Mutating a minibinder against the phenylacetic acid degradation protein PaaY

The target was PaaY from Rhodobacterales: MRGDFGRIVIGDGANVQDNCIIHSFPGRDAVVESDGHIGHGAILHGCTVGRNALVGMNSVIMDGVELGAESIVGAQAFVRGETVIPPRSMVVGSPAKVIREVSEKEIAWKTRGTAEYQQLARDCLAGLTPVEPLKAVEANRPGMAASDVVSIQEARRTSS

The starting minibinder was: SSSAYYVVYKGKKFYYEDGKLYLKDSLVIKDLKTDKEVDDMDYNYIIDSMNIFVIEGRLILLLKVKNLDTGKKEALLIVEKPN

Modelled complex:
Amino acid sequence: MRGDFGRIVIGDGANVQDNCIIHSFPGRDAVVESDGHIGHGAILHGCTVGRNALVGMNSVIMDGVELGAESIVGAQAFVRGETVIPPRSMVVGSPAKVIREVSEKEIAWKTRGTAEYQQLARDCLAGLTPVEPLKAVEANRPGMAASDVVSIQEARRTSS
Amino acid sequence: SSSAYYVVYKGKKFYYEDGKLYLKDSLVIKDLKTDKEVDDMDYNYIIDSMNIFVIEGRLILLLKVKNLDTGKKEALLIVEKPN
């Protein structure tokens, strides 16, 4: 018998970092859409994480939340159940609130960080030498939280 | 066993229980340090971390484990075989 539990769906290009809990229920699938990026220790509880969104580490996303595409949830945020968050929202706090729109620079920064993880996964598939992949931005930098984004972005923009 | 520790991907269940990762379909398990395939995950391991990726339509699990027989930390790659 299938079916007394919801589904857990992980879209193409998505990643879920360590210590995360993803929990679903009948009628409450847990979905991470394409390029979704789930930070360490996050809890996804019967919710939808939109395309190319970032869920900060140790945050909690409760039942029926719809996190709009390209949104950023700050580290340790608590998003109350049934909250519908528009695309490109910066979401912080416990309880979480939308505090502003995500800028084009922040979307580009998130996209590049996620691409590093996607490239790591491709390197692993190709049988390349094992890497220390968890030294990537996402693993070591809580700066994907809304409150810290600008200061960390300055450090990262020195591309040589 | 709790449902909090599993994922359904393409109609297949992948779950973690009692310190073991249970895999329902054919996967390739690779020791990232030695670059060698491992036949089975039913070793005496403690899973310290598990990272989940989906890339090019394939499920990938990157594990850091402690091998209780050797006492060493190891990195394992588990990859959904292509269709």
């Amino acid at each position: 018998m299938r079916g007394d539990f919801g589904r857990i769906v992980i879209g193409d290009g998505a990643n879920v970092q360590d210590n995360c809990i993803i929990h679903s229920f009948p009628g409450r699938d847990a979905v991470v859409e394409s390029d979704g990026h789930i930070g360490h220790g996050a809890i996804l509880h019967g919710c939808t994480v939109g395309r190319n969104a970032l869920v900060g580490m140790n945050s909690v996303i409760m039942d029926g939340v719809e996190l709009g595409a390209e949104s950023i949830v700050g580290a340790q945020a608590f998003v109350r159940g049934e909250t519908v968050i528009p695309p490109r929202s910066m979401v912080v706090g416990s309880p979480a609130k939308v505090i502003r729109e995500v800028s084009e620079k922040e979307i580009a920064w998130k996209t590049r960080g996620t691409a590093e993880y996607q490239q790591l996964a491709r390197d692993c598939l190709a049988g390349l030498t094992p890497v220390e992949p968890l030294k990537a931005v996402e693993a070591n930098r809580p700066g994907m939280a809304a409150s810290d984004v600008v200061s960390i972005q300055e450090a990262r923009r020195t591309s040589s | 066993s709790s449902s909090a520790y599993y994922v359904v991907y393409k109609g297949k269940k992948f779950y973690y229980e009692d310190g073991k990762l249970y895999l329902k379909d054919s996967l390739v398990i690779k020791d990232l340090k030695t670059d060698k395939e491992v036949d089975d995950m039913d070793y005496n391991y403690i899973i310290d971390s598990m990272n989940i990726f989906v890339i090019e339509g394939r499920l990938i699990l990157l594990l850091k484990v402690k091998n209780l027989d050797t006492g060493k930390k190891e990195a394992l790659l588990i990859v959904e075989k292509p269709n």

All structures and changes in binding described here were predicted by computation, and none was measured.

1. K13E/K24E had a positive predicted effect relative to the starting design. The original binder had no reliable placement on PaaY, whereas this variant could be placed. Neither Glu13, in binder strand 2, nor Glu24, in a binder loop, made a steady target contact, so any benefit of the more negative charge was presumably indirect. Both mutations were kept, and this variant became the reference, the design to build on and compare against.

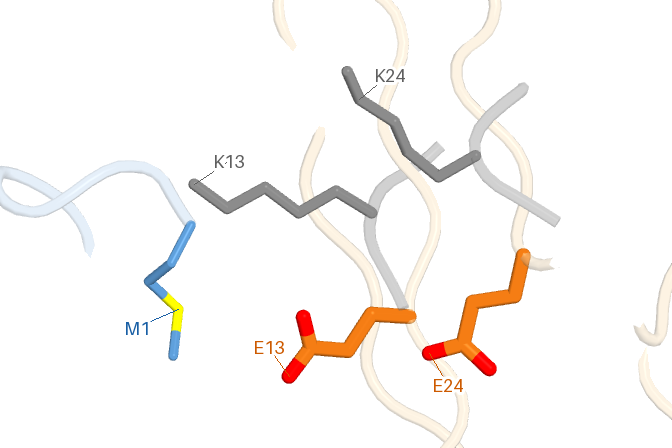
K13E/K24E with target Met1, showing old side chains in gray, new ones in orange and the target in blue. In every panel, a dashed line is a polar contact in that particular model; the text follows the consensus of the predictions, so the two can differ.

2. S49D/I55K was expected to reduce affinity sharply. In the reference, these strand 5 residues both lay against the target, Ser49 on its Asp18 and Ile55 on its helical residues Gln118, Ala121 and Arg122. The variant had no dependable binding mode and was dropped. Repulsion was plausible at either site, with an acid introduced beside Asp18 and a base beside Arg122.

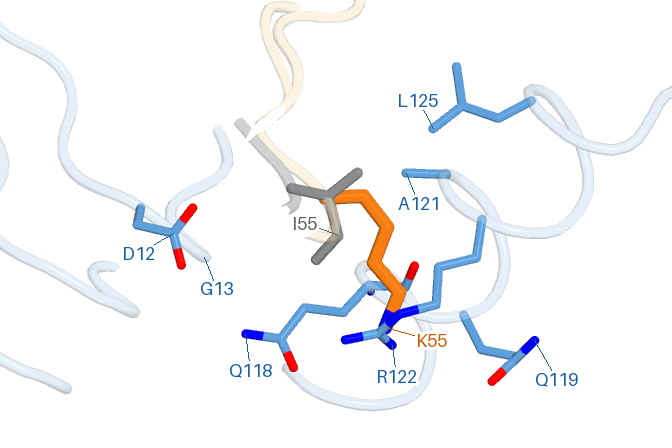
I55K laid onto the earlier design's pose, with target residues including Gln118, Ala121 and Arg122.

3. E17K/E56D left predicted binding about the same, and the reference stood. Binder position 17 had no consistent contact in either form. In the loop after strand 5, Asp56 preserved the glutamate's salt bridge to target Arg122 and backbone hydrogen bond to target Asp12, although its charge now sat close to that aspartate. The binder shifted, separating its Ile60 from target Ala121 and its Lys64 from target Leu134. Either acid seemed adequate at position 56.

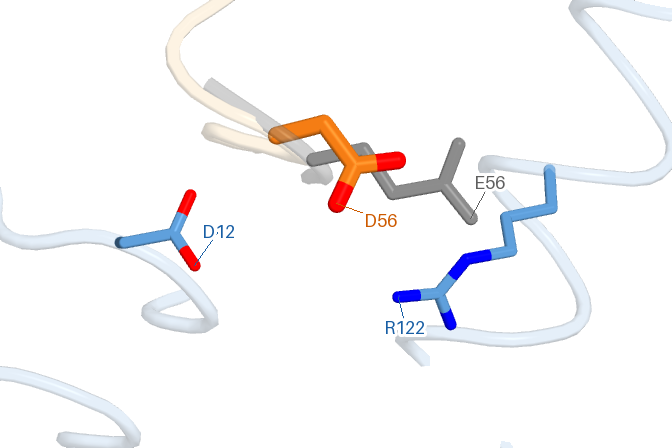
E56D with target Asp12 and Arg122.

4. With V8Q/I55W, the predicted effect was neutral. Binder Trp55 covered the same helical patch as isoleucine and also reached target Gly13 and Leu125, while a shift brought binder Phe53 onto target Leu120. However, Gln8 in binder strand 1 lost valine's backbone pairing with target Ile8 and only grazed Arg2. The salt bridge to target Arg122 and the Lys64 contact with target Leu134 also disappeared. Gains and losses may have cancelled, and neither mutation was kept.

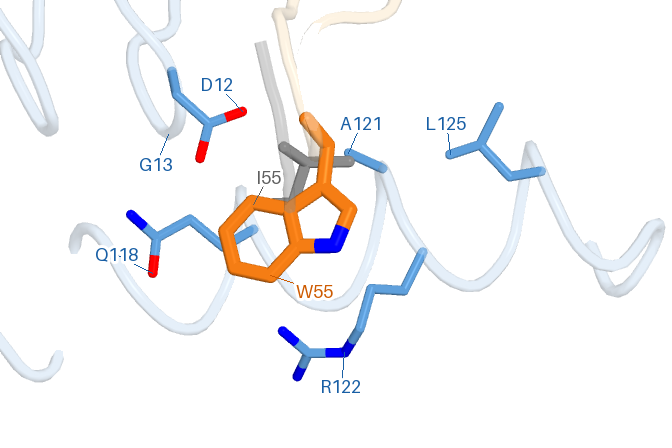
I55W with target residues including Gly13, Gln118, Ala121, Arg122 and Leu125.

5. E17Y/I55F made no appreciable difference to predicted affinity and was not adopted. Binder Tyr17 found no steady partner, and Phe55 rested on target Gln118, Ala121 and Arg122, as isoleucine had. The pose again moved, adding contact between binder Phe53 and target Leu120. The helix apparently accommodated an aromatic ring without rewarding it.

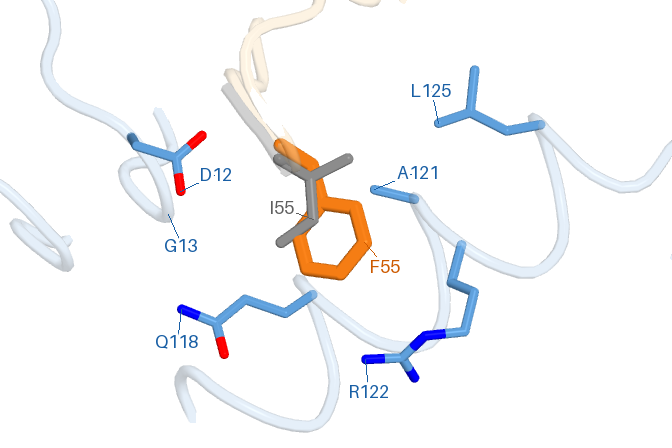
I55F beside the target helix bearing Gln118, Ala121 and Arg122.

6. The modelled interface deteriorated with S1R/E56R. The binder's terminal Ser1 had only brushed target Glu154, but its Glu56 had formed the salt bridge to target Arg122 and a backbone hydrogen bond to Asp12. The variant could not be placed reliably and was discarded. Turning a salt bridge into a pair of arginines was the likelier cause, though it was not tested alone.

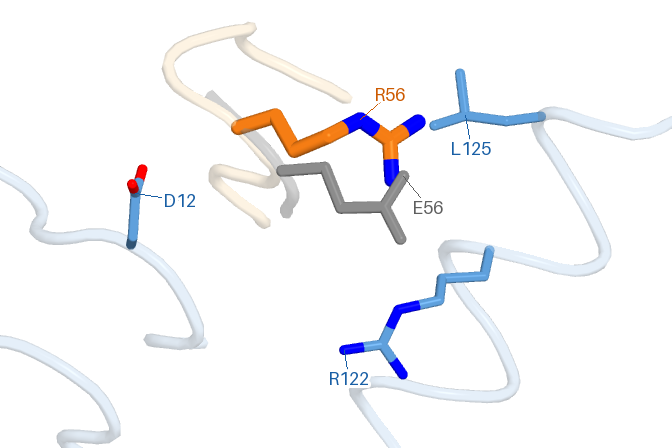
E56R with target Asp12, Arg122 and Leu125.

7. V54A/G57D was expected to enhance affinity greatly. Ala54 in binder strand 5 retained the backbone hydrogen bonds to target Gly13 and Ala14 and the packing on Ile10, but gave up valine's contacts with Gly11 and Asp12. Binder loop residue Asp57 sat near the like charge of target Asp12, and positions 56 and 57 both lost their backbone hydrogen bonds to it. As the pose shifted, however, binder Tyr6 paired with the backbone of target Gly6 and Ile8, and binder Tyr5 met target Ile22. A smaller residue at 54 may have let strand 1 settle against the target, but the mutations were not separated. This variant became the reference.

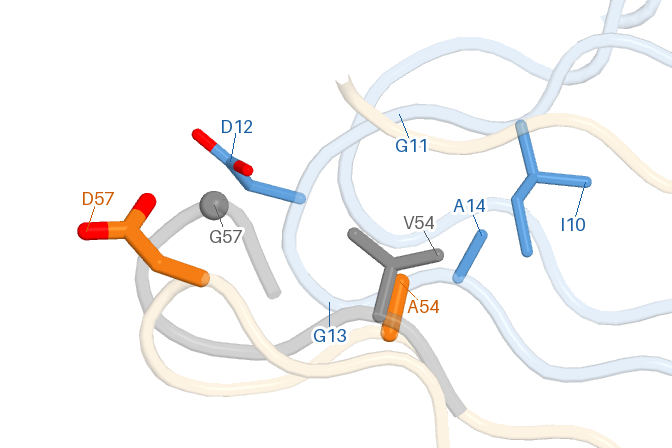
V54A/G57D with the target segment from Ile10 to Ala14.

8. For L32S/L77F, the predicted effect was strongly negative, and the reference was retained. Binder loop residue Ser32 gained a backbone hydrogen bond to target Thr129, and Phe77 in strand 7 touched target Cys124 as leucine had. Binder Val8 lost its packing on target Val9. These modest changes hardly explained the result. Since Leu32 had no steady target contact, it might have been supporting the binder's own fold.

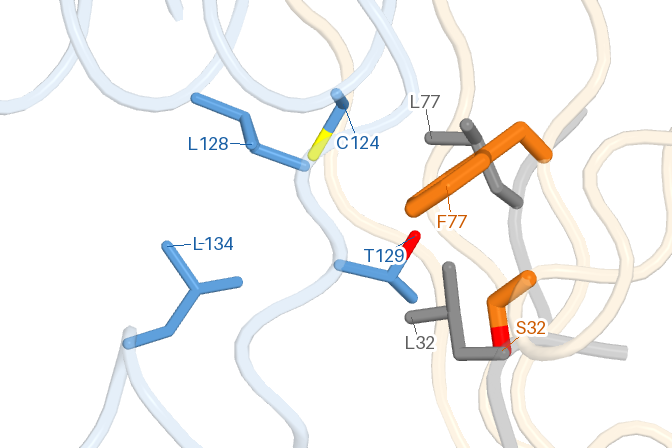
L32S/L77F with target Cys124, Leu128, Thr129 and Leu134.

9. A4R/Y6Q caused the modelled interface to deteriorate severely. In binder strand 1, Ala4 had only skimmed target Phe5, Gly6 and Ile22, while Tyr6 had packed against Phe5 and Arg7 alongside its backbone pairing. No convincing pose remained, and the variant was dropped. Losing the aromatic ring may have loosened the strand, or the long arginine may have crowded it.

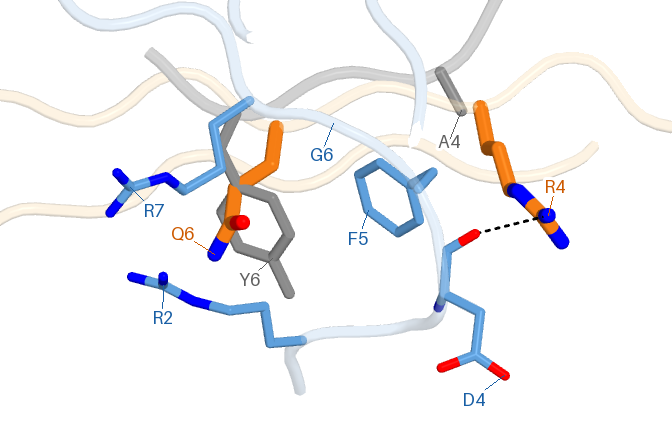
A4R/Y6Q with target Arg2, Asp4, Phe5, Gly6 and Arg7.

10. Predicted affinity was essentially unchanged by Y15E/D35M, which was not carried forward. Glu15 in binder strand 2 lost tyrosine's packing on target Arg2 and Phe5, while binder loop residue Met35 firmed up a marginal contact with target Gly127. Elsewhere, binder Glu13 gained a salt bridge to target Arg7, and Asn51 gained packing on target Gln17 and Asp18. Binder Tyr5 left target Ile22, and Met50 lost its backbone pairing with target Asp18. The ring at position 15 seemed dispensable in this combination.

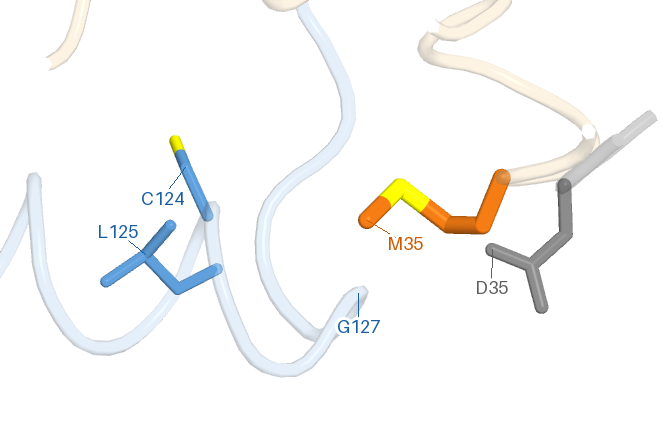
D35M with target Cys124, Leu125 and Gly127, the old binder laid onto the new pose.

11. V8T/K64E had a large negative predicted effect and was rejected. Binder Thr8 kept valine's packing on target Arg7 and Val9 and its backbone bonds to Ile8 and Ile10. In binder strand 6, Glu64 just reached target Leu134, where lysine had no steady contact in this reference. Binder Tyr5 lost target Ile22, and Tyr6 lost its bond to target Gly6. Strand 1 may have loosened, but the contacts did not identify the mutation responsible.

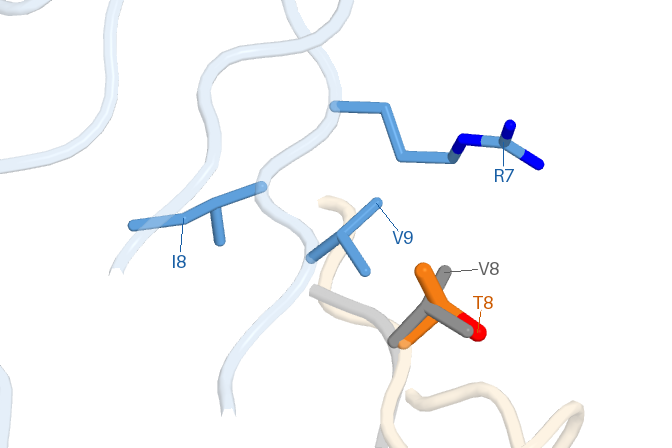
V8T with target Arg7, Ile8 and Val9.

12. E17R/K64S was expected to reduce affinity substantially, so the reference stayed. Binder Arg17 gained contact with target Phe5, while Ser64 had no steady partner. In the shifted pose, binder Val7 met target Ile10, but Val8 left target Arg7 and Val9, and Tyr5 left target Ile22. Both variants lacking Lys64 fared badly, suggesting an indirect role for it, although each carried another mutation.

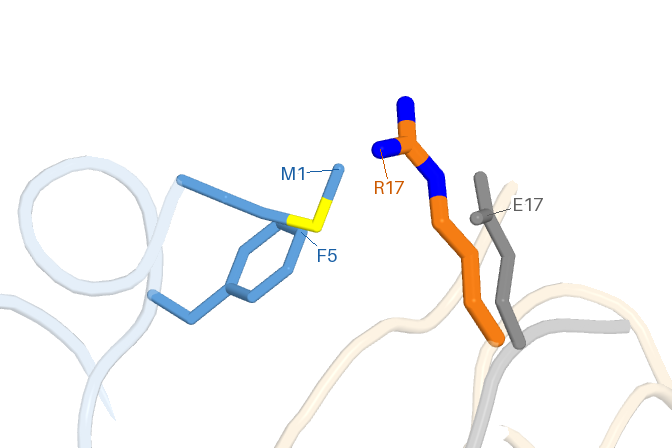
E17R with target Met1 and Phe5, the old binder laid onto the new pose.

13. The modelled interface improved with I55V/D57G. Binder Val55 touched target Ala121 as well as Gln118 and Arg122, which Ile55 had contacted in the reference. Restoring Gly57 removed the negative charge beside target Asp12. Binder Asn51 gained packing on target Gln17, although the Tyr5 contact with target Ile22 and the Tyr6 bond to target Gly6 were lost, so those two were evidently not essential. A closer fit and less repulsion could both have contributed. This variant became the reference, with Ala54 retained.

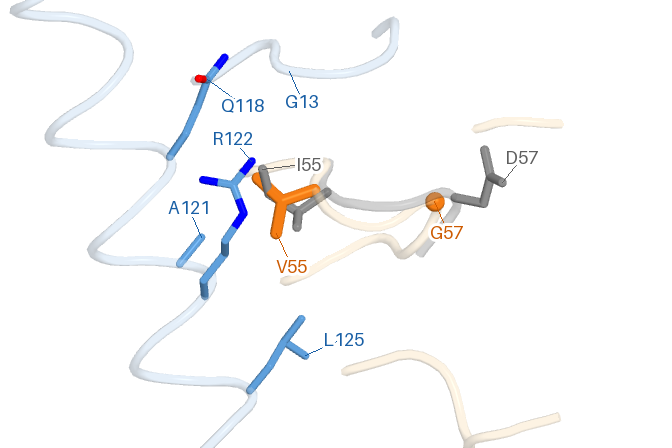
I55V/D57G with target Gly13, Gln118, Ala121, Arg122 and Leu125.

14. The predicted effect of E13L/K30I was strongly negative. By now binder Glu13 formed a salt bridge with target Arg2, whereas Lys30 in binder strand 4 had no regular target contact. The variant lacked a reliable pose and was set aside. Leucine's inability to pair with arginine offered the simplest explanation, though an effect of Ile30 on the fold could not be excluded.

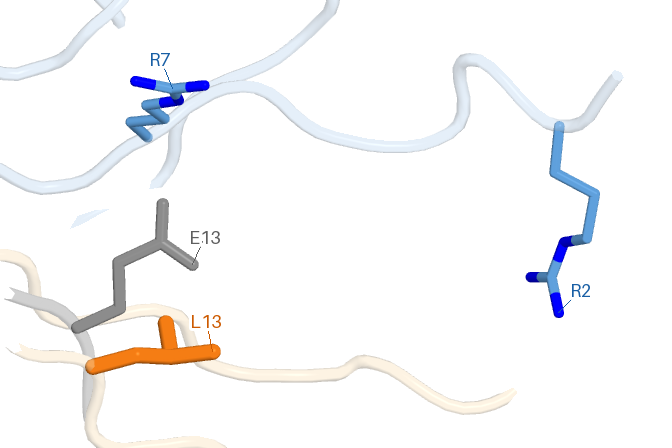
E13L with target Arg2 and Arg7.

15. F53S/V55L was expected to reduce affinity and was not kept. Phe53 in binder strand 5 had lain against target Asn15, Tyr117 and Ala121, where serine made only glancing contacts, and Leu55 lost valine's contact with Ala121. New interactions, including a salt bridge from binder Lys64 to target Asp18, came with losses at binder Val8, Asn51 and Glu56. Poorer nonpolar coverage of the target helix probably outweighed the gains.

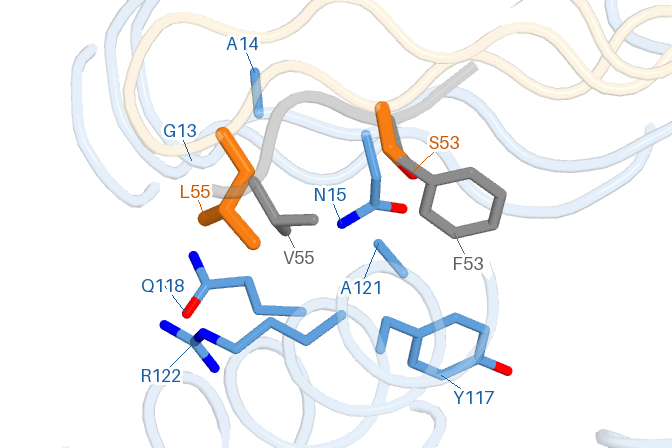
F53S/V55L with target residues including Asn15, Tyr117, Gln118, Ala121 and Arg122.

16. With I52E/R58W, the modelled interface deteriorated drastically. Ile52 in binder strand 5 had both packed against target Val16 and paired with its backbone, and Arg58 in binder strand 6 had rested on target Leu125. No trustworthy pose survived, and the reference stood. Placing a charge against Val16 was probably costly, though the bulky tryptophan may also have interfered.

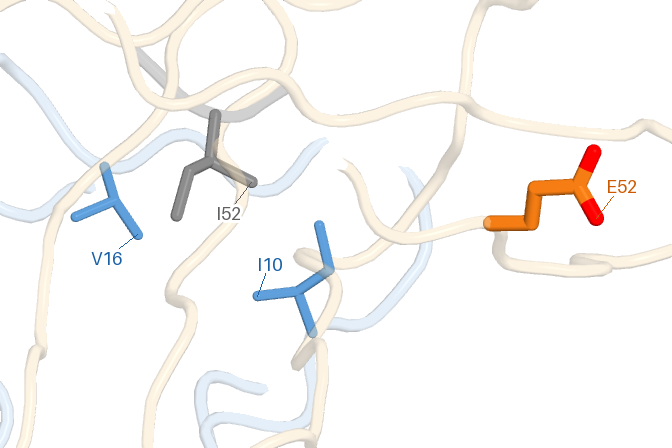
I52E laid onto the earlier design's pose, with target Ile10 and Val16.

17. Y15F/E56R was predicted to reduce affinity markedly. Binder Tyr15 had contacted target Arg2 and Phe5, while Glu56 had lain along target Arg122 and Leu125, forming a salt bridge with the former. The variant had no credible placement and was discarded. Because a more radical change at position 15 had been tolerated, and both variants with Arg56 lost their pose, the charge reversal was the main suspect.

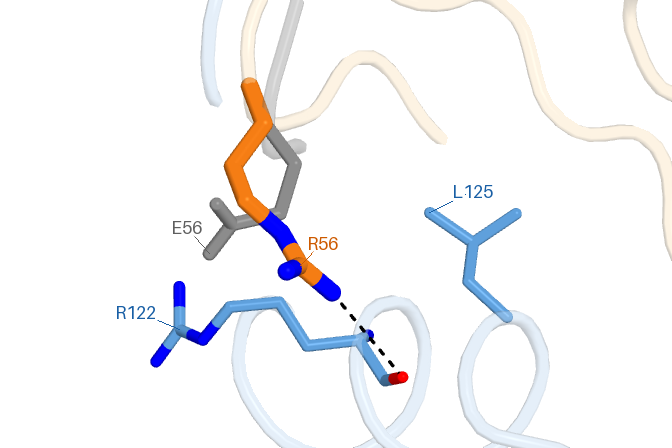
E56R with target Arg122 and Leu125.

The best design overall was variant 13, which differed from the start by K13E/K24E/V54A/I55V. It had a confidently modelled interface and was predicted to bind far better than the starting design.

Its sequence was: SSSAYYVVYKGKEFYYEDGKLYLEDSLVIKDLKTDKEVDDMDYNYIIDSMNIFAVEGRLILLLKVKNLDTGKKEALLIVEKPN

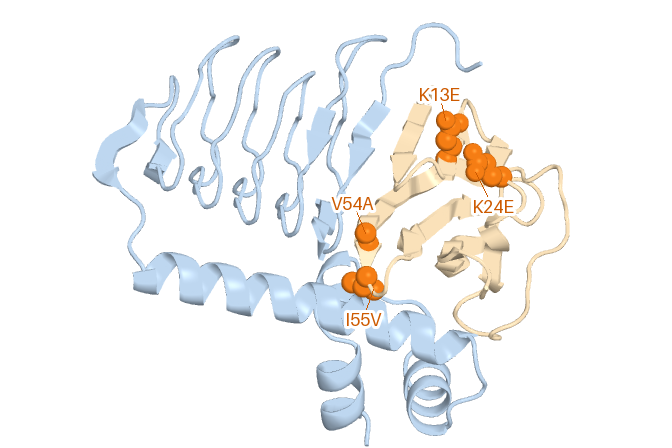
The whole final complex, with the target in pale blue, the binder in pale orange and side chains that differ from the start as orange spheres.

Taken together, the predictions favored a binder that paired its backbone with the N-terminal part of PaaY. Binder Tyr6 and Val8 bonded to target Ile8 and Ile10, while binder Ile52 and Ala54 bonded to target Val16, Gly13 and Ala14. The preferred side chains were aromatic at 6, nonpolar at 52 and small at 54, with valine retained at 8. Against the target helix, the models favored an aromatic residue at binder position 53 and a nonpolar one at 55, where valine sufficed and larger rings brought no evident gain. Binder Arg58, Ile60, Leu77 and Val79 extended that coverage over target Ala121, Cys124 and Leu125.

The predictions also favored acids at binder positions 13 and 56, facing target Arg2 and Arg122, and the best model paired binder Lys10 with target Asp12 while leaving position 57 uncharged. They disfavored variants with a positive charge at 55 or 56, an acid at 49 or 52, or a polar replacement for the ring at 6 or 53. Replacing binder Leu32 or Lys64 also looked risky, despite their lack of steady target contacts in the best design. Since every variant carried a pair of mutations, these preferences for individual positions remained inferences.